# Mutating an antibody Fv against glutaredoxin

The target is glutaredoxin from Thermodesulfobacteriota: MSKMIIYGKPTCPHTRRALEAYPDAEFVDVLMSAEDLNKMLELSGGKRRIPVIVEDGNVTIGYNRGS

The starting Fv, numbered sequentially along each chain: VH: QVQLQESGAEVMKPGASVKISCKATGYSSTKDTNEWVKQRPGHGLEWIGEIFLGSGKTYYNEKFKGKATFTADTSSNTAYMQLSSLTSEDSAVYYCAREDEDEEYWGQGTTLTVSS VL: DIELTQSPATLSVTPGDSVSLSCRASQSDDDSLHWYQQKSHESPRLLIKYASTRASGIPSRFSGSGSGTDFTLSINSVETEDFGMYFCQQDGEDPVTFGGGTKLEIK

This is the structural model for those sequences.
């Protein structure tokens, strides 16, 4: 099974949409921990755009606006 | 490829309710969200909220709670918005919108006129 | 709510001119800021997503820039089909909000 982690904020529409699309993903609320925010920023290369979605080592920044 | 077709223009009396439909044709996924937007001259664009098509789960802009109610019928790829207790402030063009991986799609708009 | 303030309200230009439209957010939207075009009697059309990425099929004369709270849509060499309304939208924080728009009109 793929393991997926979604970093974001509950008040972000794109984070909400990602969580609804992948209900089994682990959610990391970056508002609850400076450490988790820093982990997200390391994964995104410093970009604050959310959600940051990690699946099997692959990092996607953003949800459902295409590439 | 994806096209959103909204129901036709409506003329309503104050106090009535109306149900606007938004039918998608072409590719559509139960992982998609259908959004609704209001546009009045001089008031710009206002986001009403969204419905998640797979679960039927809804999120409303606080300004429209109690005014708008979203439903969806996945078998027909149609989302609905009901507006209740209509007043002249509800006269507007109402758009539905969805996005896929590459593009964002908008319906053609439904004009609602509430005349007293 | 995040307020988006667009300026100028109206921009009168001649085809061939290059222009910039401003959108300022009342607080950071994490660059989840998008630009739309709306022509008379038409639905909105996405031009730029995430501040700077052109949407599919959008001519290269359209570009976006900015971050944080200060964003710009640039149109290089305006064409006659470009006249209409332009607005920014943020969806980084609930509720989704739109700017008041900039009207691009022929001089």
């Amino acid at each position: 099974m793929s393991k997926m982690i979604i970093y974001g904020k509950p008040t972000c529409p794109h984070t909400r949409r990602a969580l609804e699309a992948y209900p089994d993903a682990e959610f990391v609320d970056v508002l609850m921990s400076a450490e988790d925010l820093n982990k997200m920023l390391e994964l995104s290369g410093g970009k604050r755009r959310i959600p940051v979605i990690v699946e099997d080592g692959n990092v996607t920044i953003g949800y459902n606006r295409g590439s | 490829q994806v096209q959103l077709q909204e129901s036709g223009a409506e003329v309503m009396k104050p106090g009535a309710s109306v149900k606007i439909s938004c039918k998608a044709t072409g590719y559509s996924s139960t992982k998609d969200t259908n959004e609704w937007v209001k546009q009045r001259p001089g008031h710009g664009l206002e986001w009403i909220g969204e419905i998640f098509l797979g679960s039927g789960k809804t999120y409303y802009n606080e300004k429209f709670k109690g005014k708008a109610t979203f439903t969806a019928d996945t078998s027909s790829n149609t989302a609905y918005m009901q507006l209740s207790s209509l007043t002249s402030e509800d006269s507007a063009v109402y758009y539905c919108a969805r996005e896929d991986e590459d593009e964002e799609y908008w319906g053609q708009g439904t004009t609602l006129t509430v005349s007293s | 709510d995040i307020e988006l303030t667009q300026s100028p309200a109206t921009l009168s230009v001649t085809p061939g001119d290059s222009v910039s439209l401003s959108c300022r957010a009342s607080q950071s939207d994490d660059d989840s800021l998008h630009w739309y075009q709306q022509k008379s009697h038409e639905s909105p059309r996405l031009l730029i997503k995430y501040a700077s990425t052109r949407a599919s099929g959008i001519p290269s004369r359209f570009s976006g820039s900015g971050s944080g709270t200060d964003f710009t849509l640039s149109i290089n060499s305006v064409e006659t089909e470009d006249f209409g309304m332009y607005f920014c939208q943020q969806d980084g924080e609930d509720p989704v909000t739109f700017g008041g728009g900039t009207k691009l009109e022929i001089k």

None of these binders has been made or tested; all structures and binding effects are predictions.

## Trial 1: heavy-chain Tyr59Asp/Glu104Trp

The starting design is our first reference, the design to beat. Its Tyr59 rests against target Arg16, and its Glu104 forms a salt bridge with target Arg65. The mutant is predicted to be worse than the reference.

Asp59 gains a salt bridge to target Arg16, but Trp104 loses the one to target Arg65, which also parts from light-chain His34 and Tyr36. That disruption probably outweighs the gain.

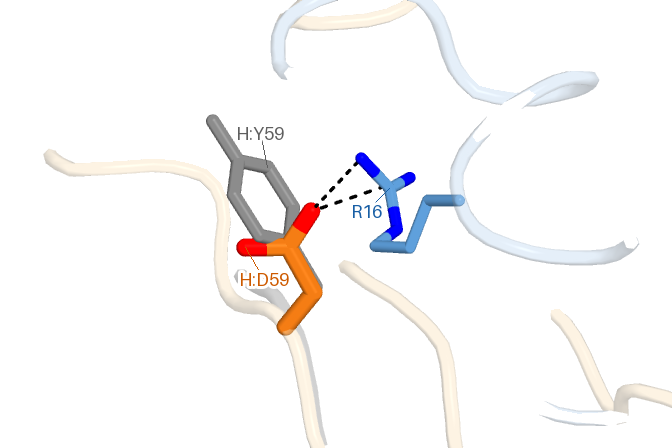
Heavy-chain Tyr59Asp beside target Arg16, with the old side chain gray, the new one orange and the target blue. These views use one predicted model apiece and draw its polar contacts as dashes; a bond that most other predictions lack is treated as absent in the text.

## Trial 2: heavy-chain Thr33Met/Phe52His

Thr33 touches target Arg17, while Phe52 lies against target Glu20 and Ala21. No effect on affinity is expected, and the reference stays.

Met33 reaches both Arg17 and Glu20 of the target. His52 leaves target Ala21 but hydrogen-bonds to the Glu20 backbone. Gains and losses may cancel.

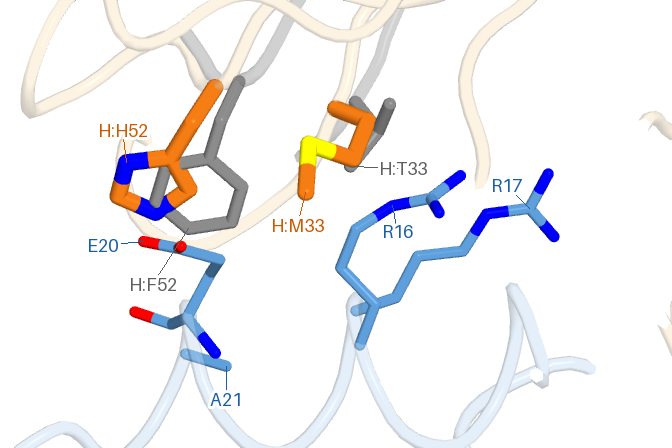
Heavy-chain Thr33Met/Phe52His with target Arg16, Arg17, Glu20 and Ala21.

## Trial 3: heavy-chain Phe52His/light-chain Asp94Glu

Phe52 contacts target Glu20 and Ala21. Asp94 touches target Thr11 and Pro13, shares a backbone hydrogen bond with Thr11, and pairs with Arg16. With these mutations, modelled binding drops.

His52 behaves as before, and Glu94 keeps the backbone bond and salt bridge while its packing shifts from target Thr11 to Arg16. The longer acid may fit less well, though its effect is not isolated.

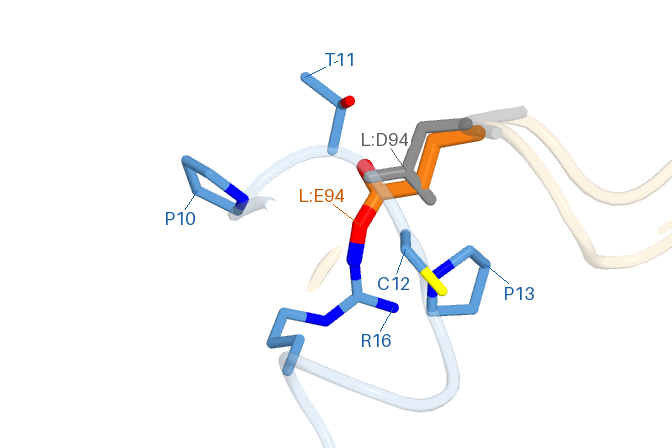
Light-chain Asp94Glu with target Thr11, Pro13 and Arg16.

## Trial 4: light-chain Glu93Trp

Glu93 hydrogen-bonds to target Thr11. Against the reference, the prediction for tryptophan is worse.

Trp93 leans on target Lys9 and Thr11 without that bond, and light-chain Asp94 loses its packing there. Bulk seems a poor substitute for a polar partner.

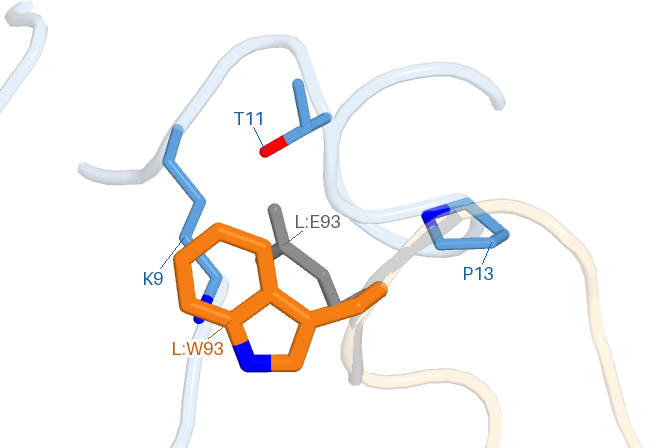
Light-chain Glu93Trp with target Lys9, Thr11 and Pro13.

## Trial 5: heavy-chain Asp102Glu

Asp102, in CDR-H3, only grazes target Gly66. No change in affinity is expected, so the mutation is not kept.

Glu102 makes no lasting target contact. Preserving the charge at a peripheral position presumably alters little.

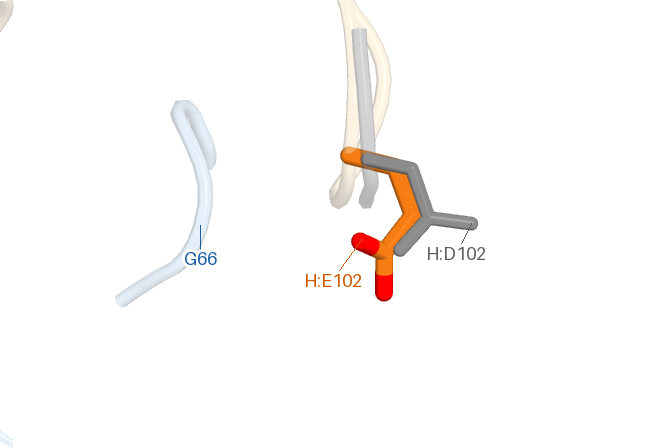
Heavy-chain Asp102Glu with target Gly66.

## Trial 6: heavy-chain Asp32Asn/light-chain Ala55Val

Asp32 brushes target Asn64, and Ala55 has no stable target contact. Modelled binding rises, and both mutations enter the reference.

Asn32 and Val55 engage the target no more than their predecessors, while light-chain Lys49 and Gln89 lose contacts with target Arg65. The contacts do not explain this improvement.

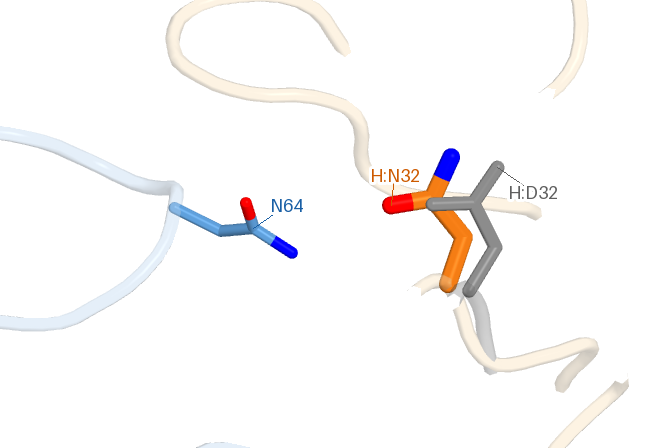
Heavy-chain Asp32Asn with target Asn64.

## Trial 7: light-chain Gly92Val/Asp94Ser

In CDR-L3, Gly92 skims the target around Thr11, while Asp94 holds target Thr11, Pro13 and Arg16. The pair is computed to be worse than the reference.

Val92 adds little contact. Ser94 keeps the backbone bond but cannot form a salt bridge with target Arg16, and light-chain Asp30 and Glu93 lose theirs to target Lys9. Lost charge pairing is a likely cause.

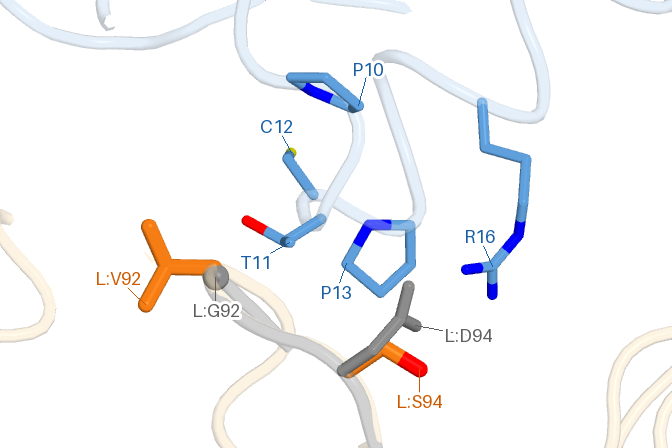
Light-chain Gly92Val/Asp94Ser with target Thr11, Pro13 and Arg16.

## Trial 8: heavy-chain Phe52Leu

Phe52, in CDR-H2, now rests on target Glu20. The predicted effect of leucine on affinity is detrimental.

Leu52 touches target Arg16 and Glu20, but heavy-chain Lys57 loses its packing and salt bridge with that glutamate. A flat ring may support this neighborhood better than a branched side chain.

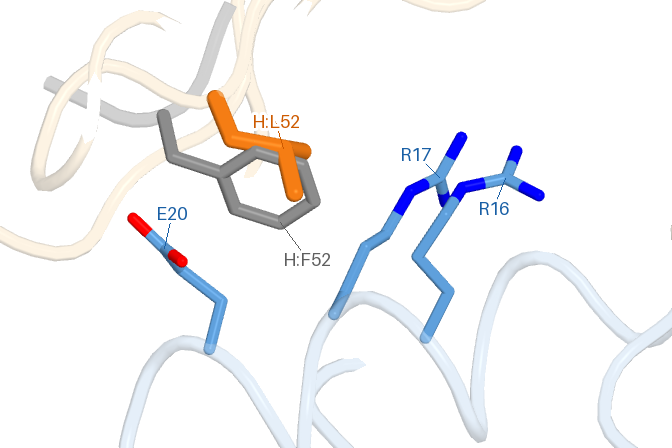
Heavy-chain Phe52Leu with target Arg16, Arg17 and Glu20.

## Trial 9: light-chain His34Glu/Tyr50Asp

His34 lies against target Arg65, and Tyr50 against target Arg49 and Arg65. Binding holds steady in the model, leaving the reference unchanged.

Asp50 forms salt bridges with both arginines, but Glu34 loses touch with the target. That loss, or the cost of stripping water from new charges, may offset the bridges.

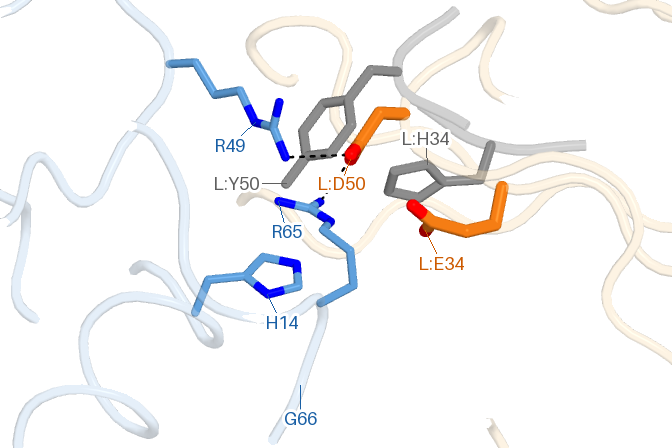
Light-chain His34Glu/Tyr50Asp with target Arg49 and Arg65.

## Trial 10: heavy-chain Lys31His/light-chain Pro95Thr

The Lys31 backbone hydrogen-bonds to target Tyr63; Pro95 has no persistent target contact. The prediction is far worse than for the reference.

His31 instead engages target Ala21 and the Glu20 backbone. Thr95 stays off the target, but its neighbors Glu93 and Asp94 lose contacts around target Thr11 and Pro13. Rigid proline may shape CDR-L3, although either mutation could be responsible.

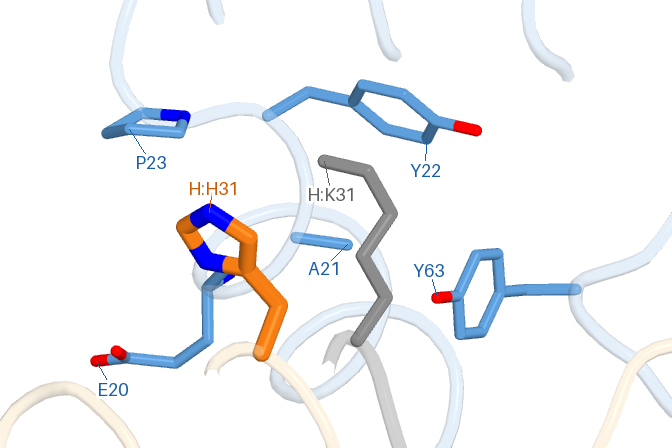
Heavy-chain Lys31His with target Glu20, Ala21 and Tyr63.

## Trial 11: heavy-chain Phe52Tyr/Glu99Gln

Phe52 sits against target Glu20, and Glu99 forms a salt bridge with target Arg65. The expected effect on affinity is beneficial, and both mutations join the reference.

Tyr52 hydrogen-bonds to target Arg16 and contacts Arg17 and Glu20. Gln99 gives up the bridge but lies against target Asn64 and Arg65, bonding to Asn64 through its own backbone. Adding a hydroxyl while keeping the ring plausibly helps, but the credit cannot be divided.

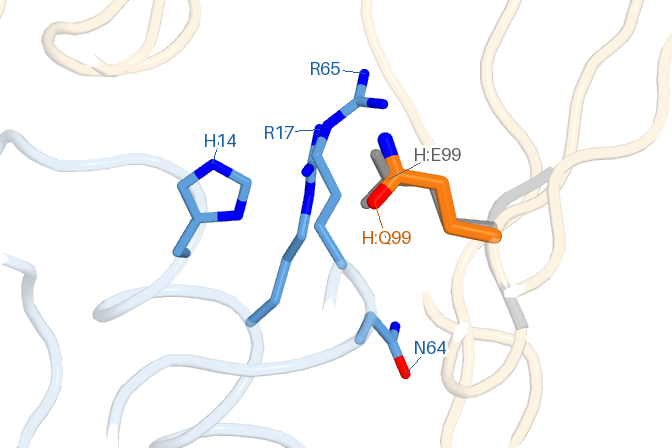
Heavy-chain Glu99Gln with target Arg17, Asn64 and Arg65.

## Trial 12: light-chain Tyr50His

Tyr50, in CDR-L2, contacts target Arg49 and Arg65. The mutant is predicted to match the reference and is not kept.

His50 retains both contacts and bonds to the target Arg65 backbone, while light-chain Lys49 loses its bond there. This looks like an even exchange.

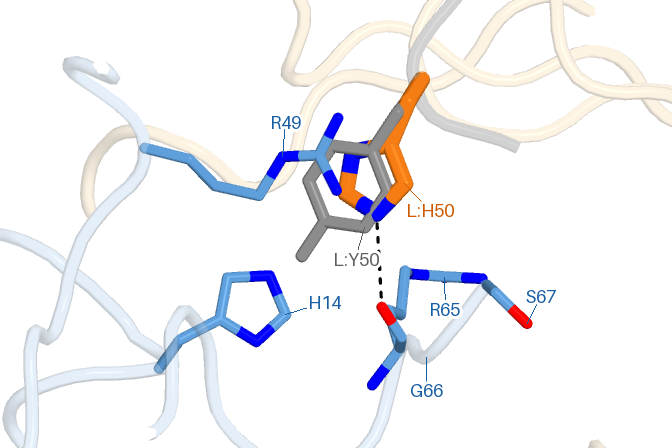
Light-chain Tyr50His with target Arg49 and Arg65.

## Trial 13: light-chain Ser32Thr/Asp91Asn

Both original residues hydrogen-bond to target His14, and Asp91 also pairs with target Arg65. The predicted effect on affinity is strongly detrimental.

Thr32 scarcely reaches the histidine. Asn91 still bonds to it, but loses a backbone hydrogen bond and the salt bridge. Light-chain Gln89 also releases target Arg65. This network probably demands precise shape and charge.

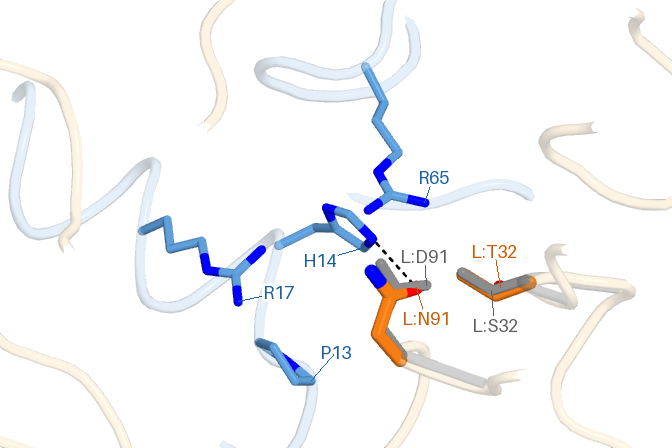
Light-chain Ser32Thr/Asp91Asn with target His14 and Arg65.

## Trial 14: light-chain Asp91Tyr/Asp94Glu

Asp91 holds target His14 and Arg65, while Asp94 holds target Thr11, Pro13 and Arg16. Modelled binding drops sharply.

The mutant cannot be placed reliably on the target, so its contacts are unknown. A bulky, neutral ring may disrupt the polar network at position 91, but Glu94 could contribute.

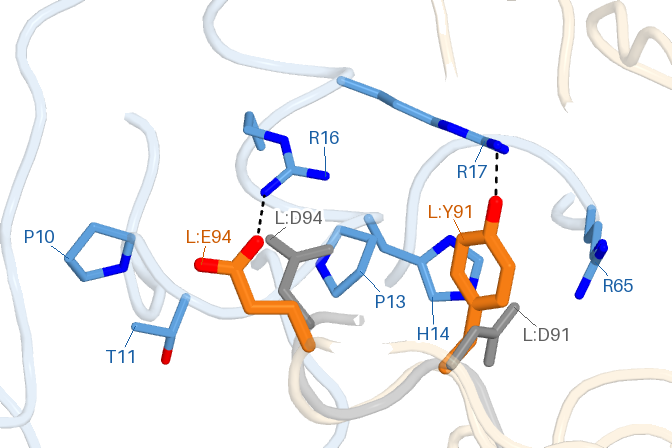
Light-chain Asp91Tyr/Asp94Glu with target Thr11, His14, Arg16 and Arg65.

## Trial 15: heavy-chain Asp100Ala/light-chain Tyr50Trp

Asp100 grazes target Asn64, and Tyr50 rests on target Arg49 and Arg65. Relative to the reference, the computed result is worse.

Ala100 remains marginal. Trp50 shifts its packing from target Arg65 to His14, while bonding to the Arg65 backbone. Either the larger ring or the removal of an acid near this basic surface may hurt.

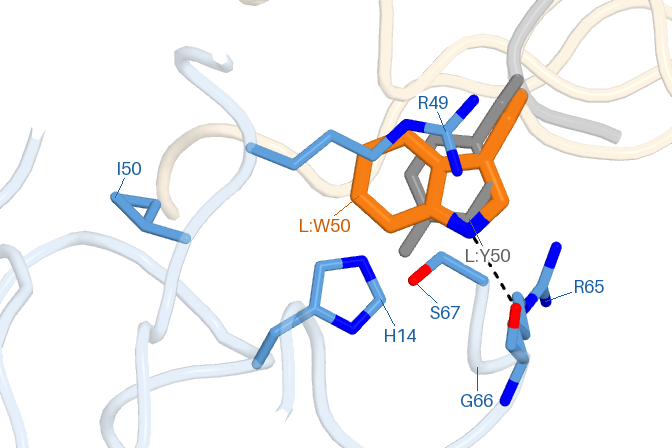
Light-chain Tyr50Trp with target His14, Arg49 and Arg65.

## Trial 16: light-chain Lys49Asn

Lys49, a framework residue, hydrogen-bonds to the backbone of target Arg65. The predicted effect on affinity is beneficial, and the mutant becomes the reference.

Asn49 both hydrogen-bonds to the arginine and nestles against it. A neutral amide likely supplies a polar partner without setting two positive charges side by side.

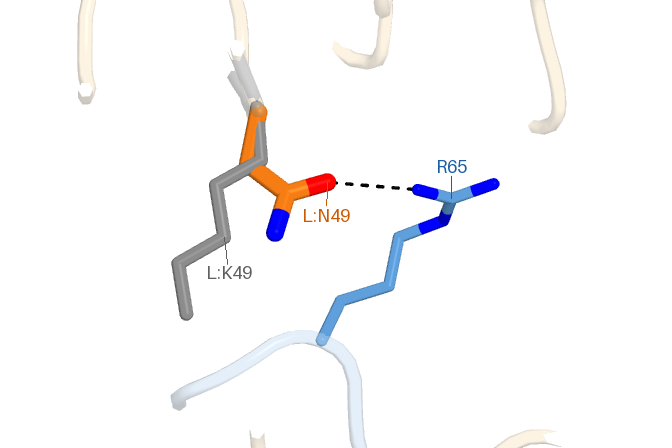
Light-chain Lys49Asn with target Arg65.

## Trial 17: light-chain Asn49Val/Asp94Glu

Asn49 bonds to target Arg65, and Asp94 engages target Thr11, Pro13 and Arg16. Binding falls steeply in the model.

Val49, whose side chain cannot hydrogen-bond, hardly meets target Arg65. Glu94 keeps its predecessor's contacts, but light-chain Ser32 and the Asp91 backbone lose bonds to target His14. Both mutations may loosen the polar network.

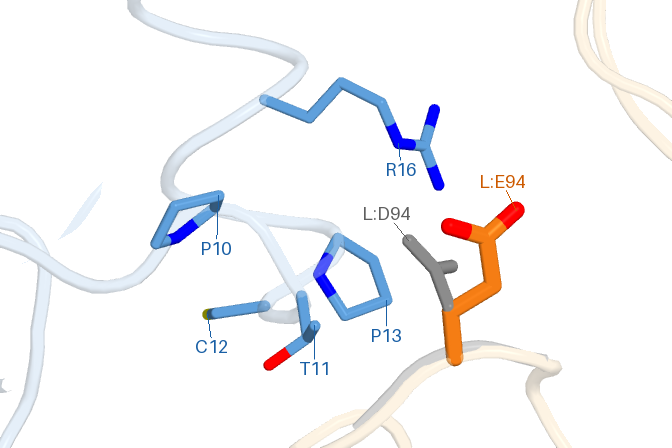
Light-chain Asp94Glu with target Thr11, Pro13 and Arg16.

## Heavy-chain Asp32Asn/Phe52Tyr/Glu99Gln with light-chain Lys49Asn/Ala55Val

The best design comes from trial 16. Its interface is modelled with confidence, and it is predicted to bind far better than the start.

Its sequence: VH: QVQLQESGAEVMKPGASVKISCKATGYSSTKNTNEWVKQRPGHGLEWIGEIYLGSGKTYYNEKFKGKATFTADTSSNTAYMQLSSLTSEDSAVYYCARQDEDEEYWGQGTTLTVSS VL: DIELTQSPATLSVTPGDSVSLSCRASQSDDDSLHWYQQKSHESPRLLINYASTRVSGIPSRFSGSGSGTDFTLSINSVETEDFGMYFCQQDGEDPVTFGGGTKLEIK

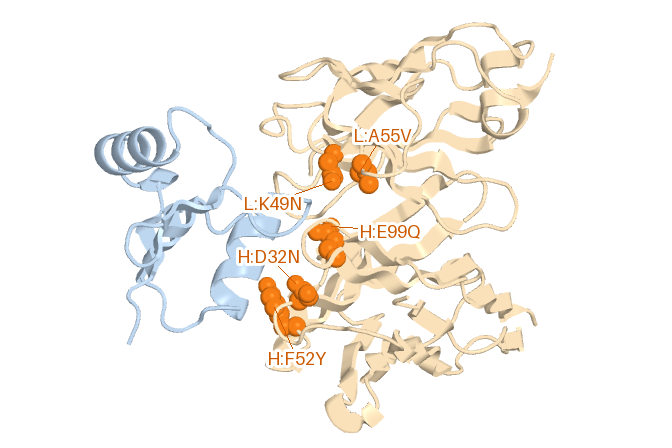
The final complex, with the target pale blue, the binder pale orange and the mutated side chains as orange spheres.

## What this target wants

The predictions favor surrounding target Arg65 with acids (heavy-chain Glu104, light-chain Asp91) and neutral polar groups (light-chain His34, Tyr36, Asn49, Gln89). At light-chain position 49, they prefer an amide to lysine.

Target Arg16 and Arg17 are met by heavy-chain Glu35 and Glu50 and light-chain Asp94, with a ring favored at heavy-chain position 52, tyrosine in the best design. Small polar residues, light-chain Ser32 and Asp91, suit target His14, while light-chain Glu93 and Asp94 hold target Thr11.

The predictions discourage tryptophan at light-chain position 93. On the weaker evidence of paired mutations, they also discourage it at light-chain 50 and heavy-chain 104, and favor leaving light-chain Asp91, Asp94 and Pro95 alone. Extra acids bring no assured predicted gain: placement appears to matter more than total charge.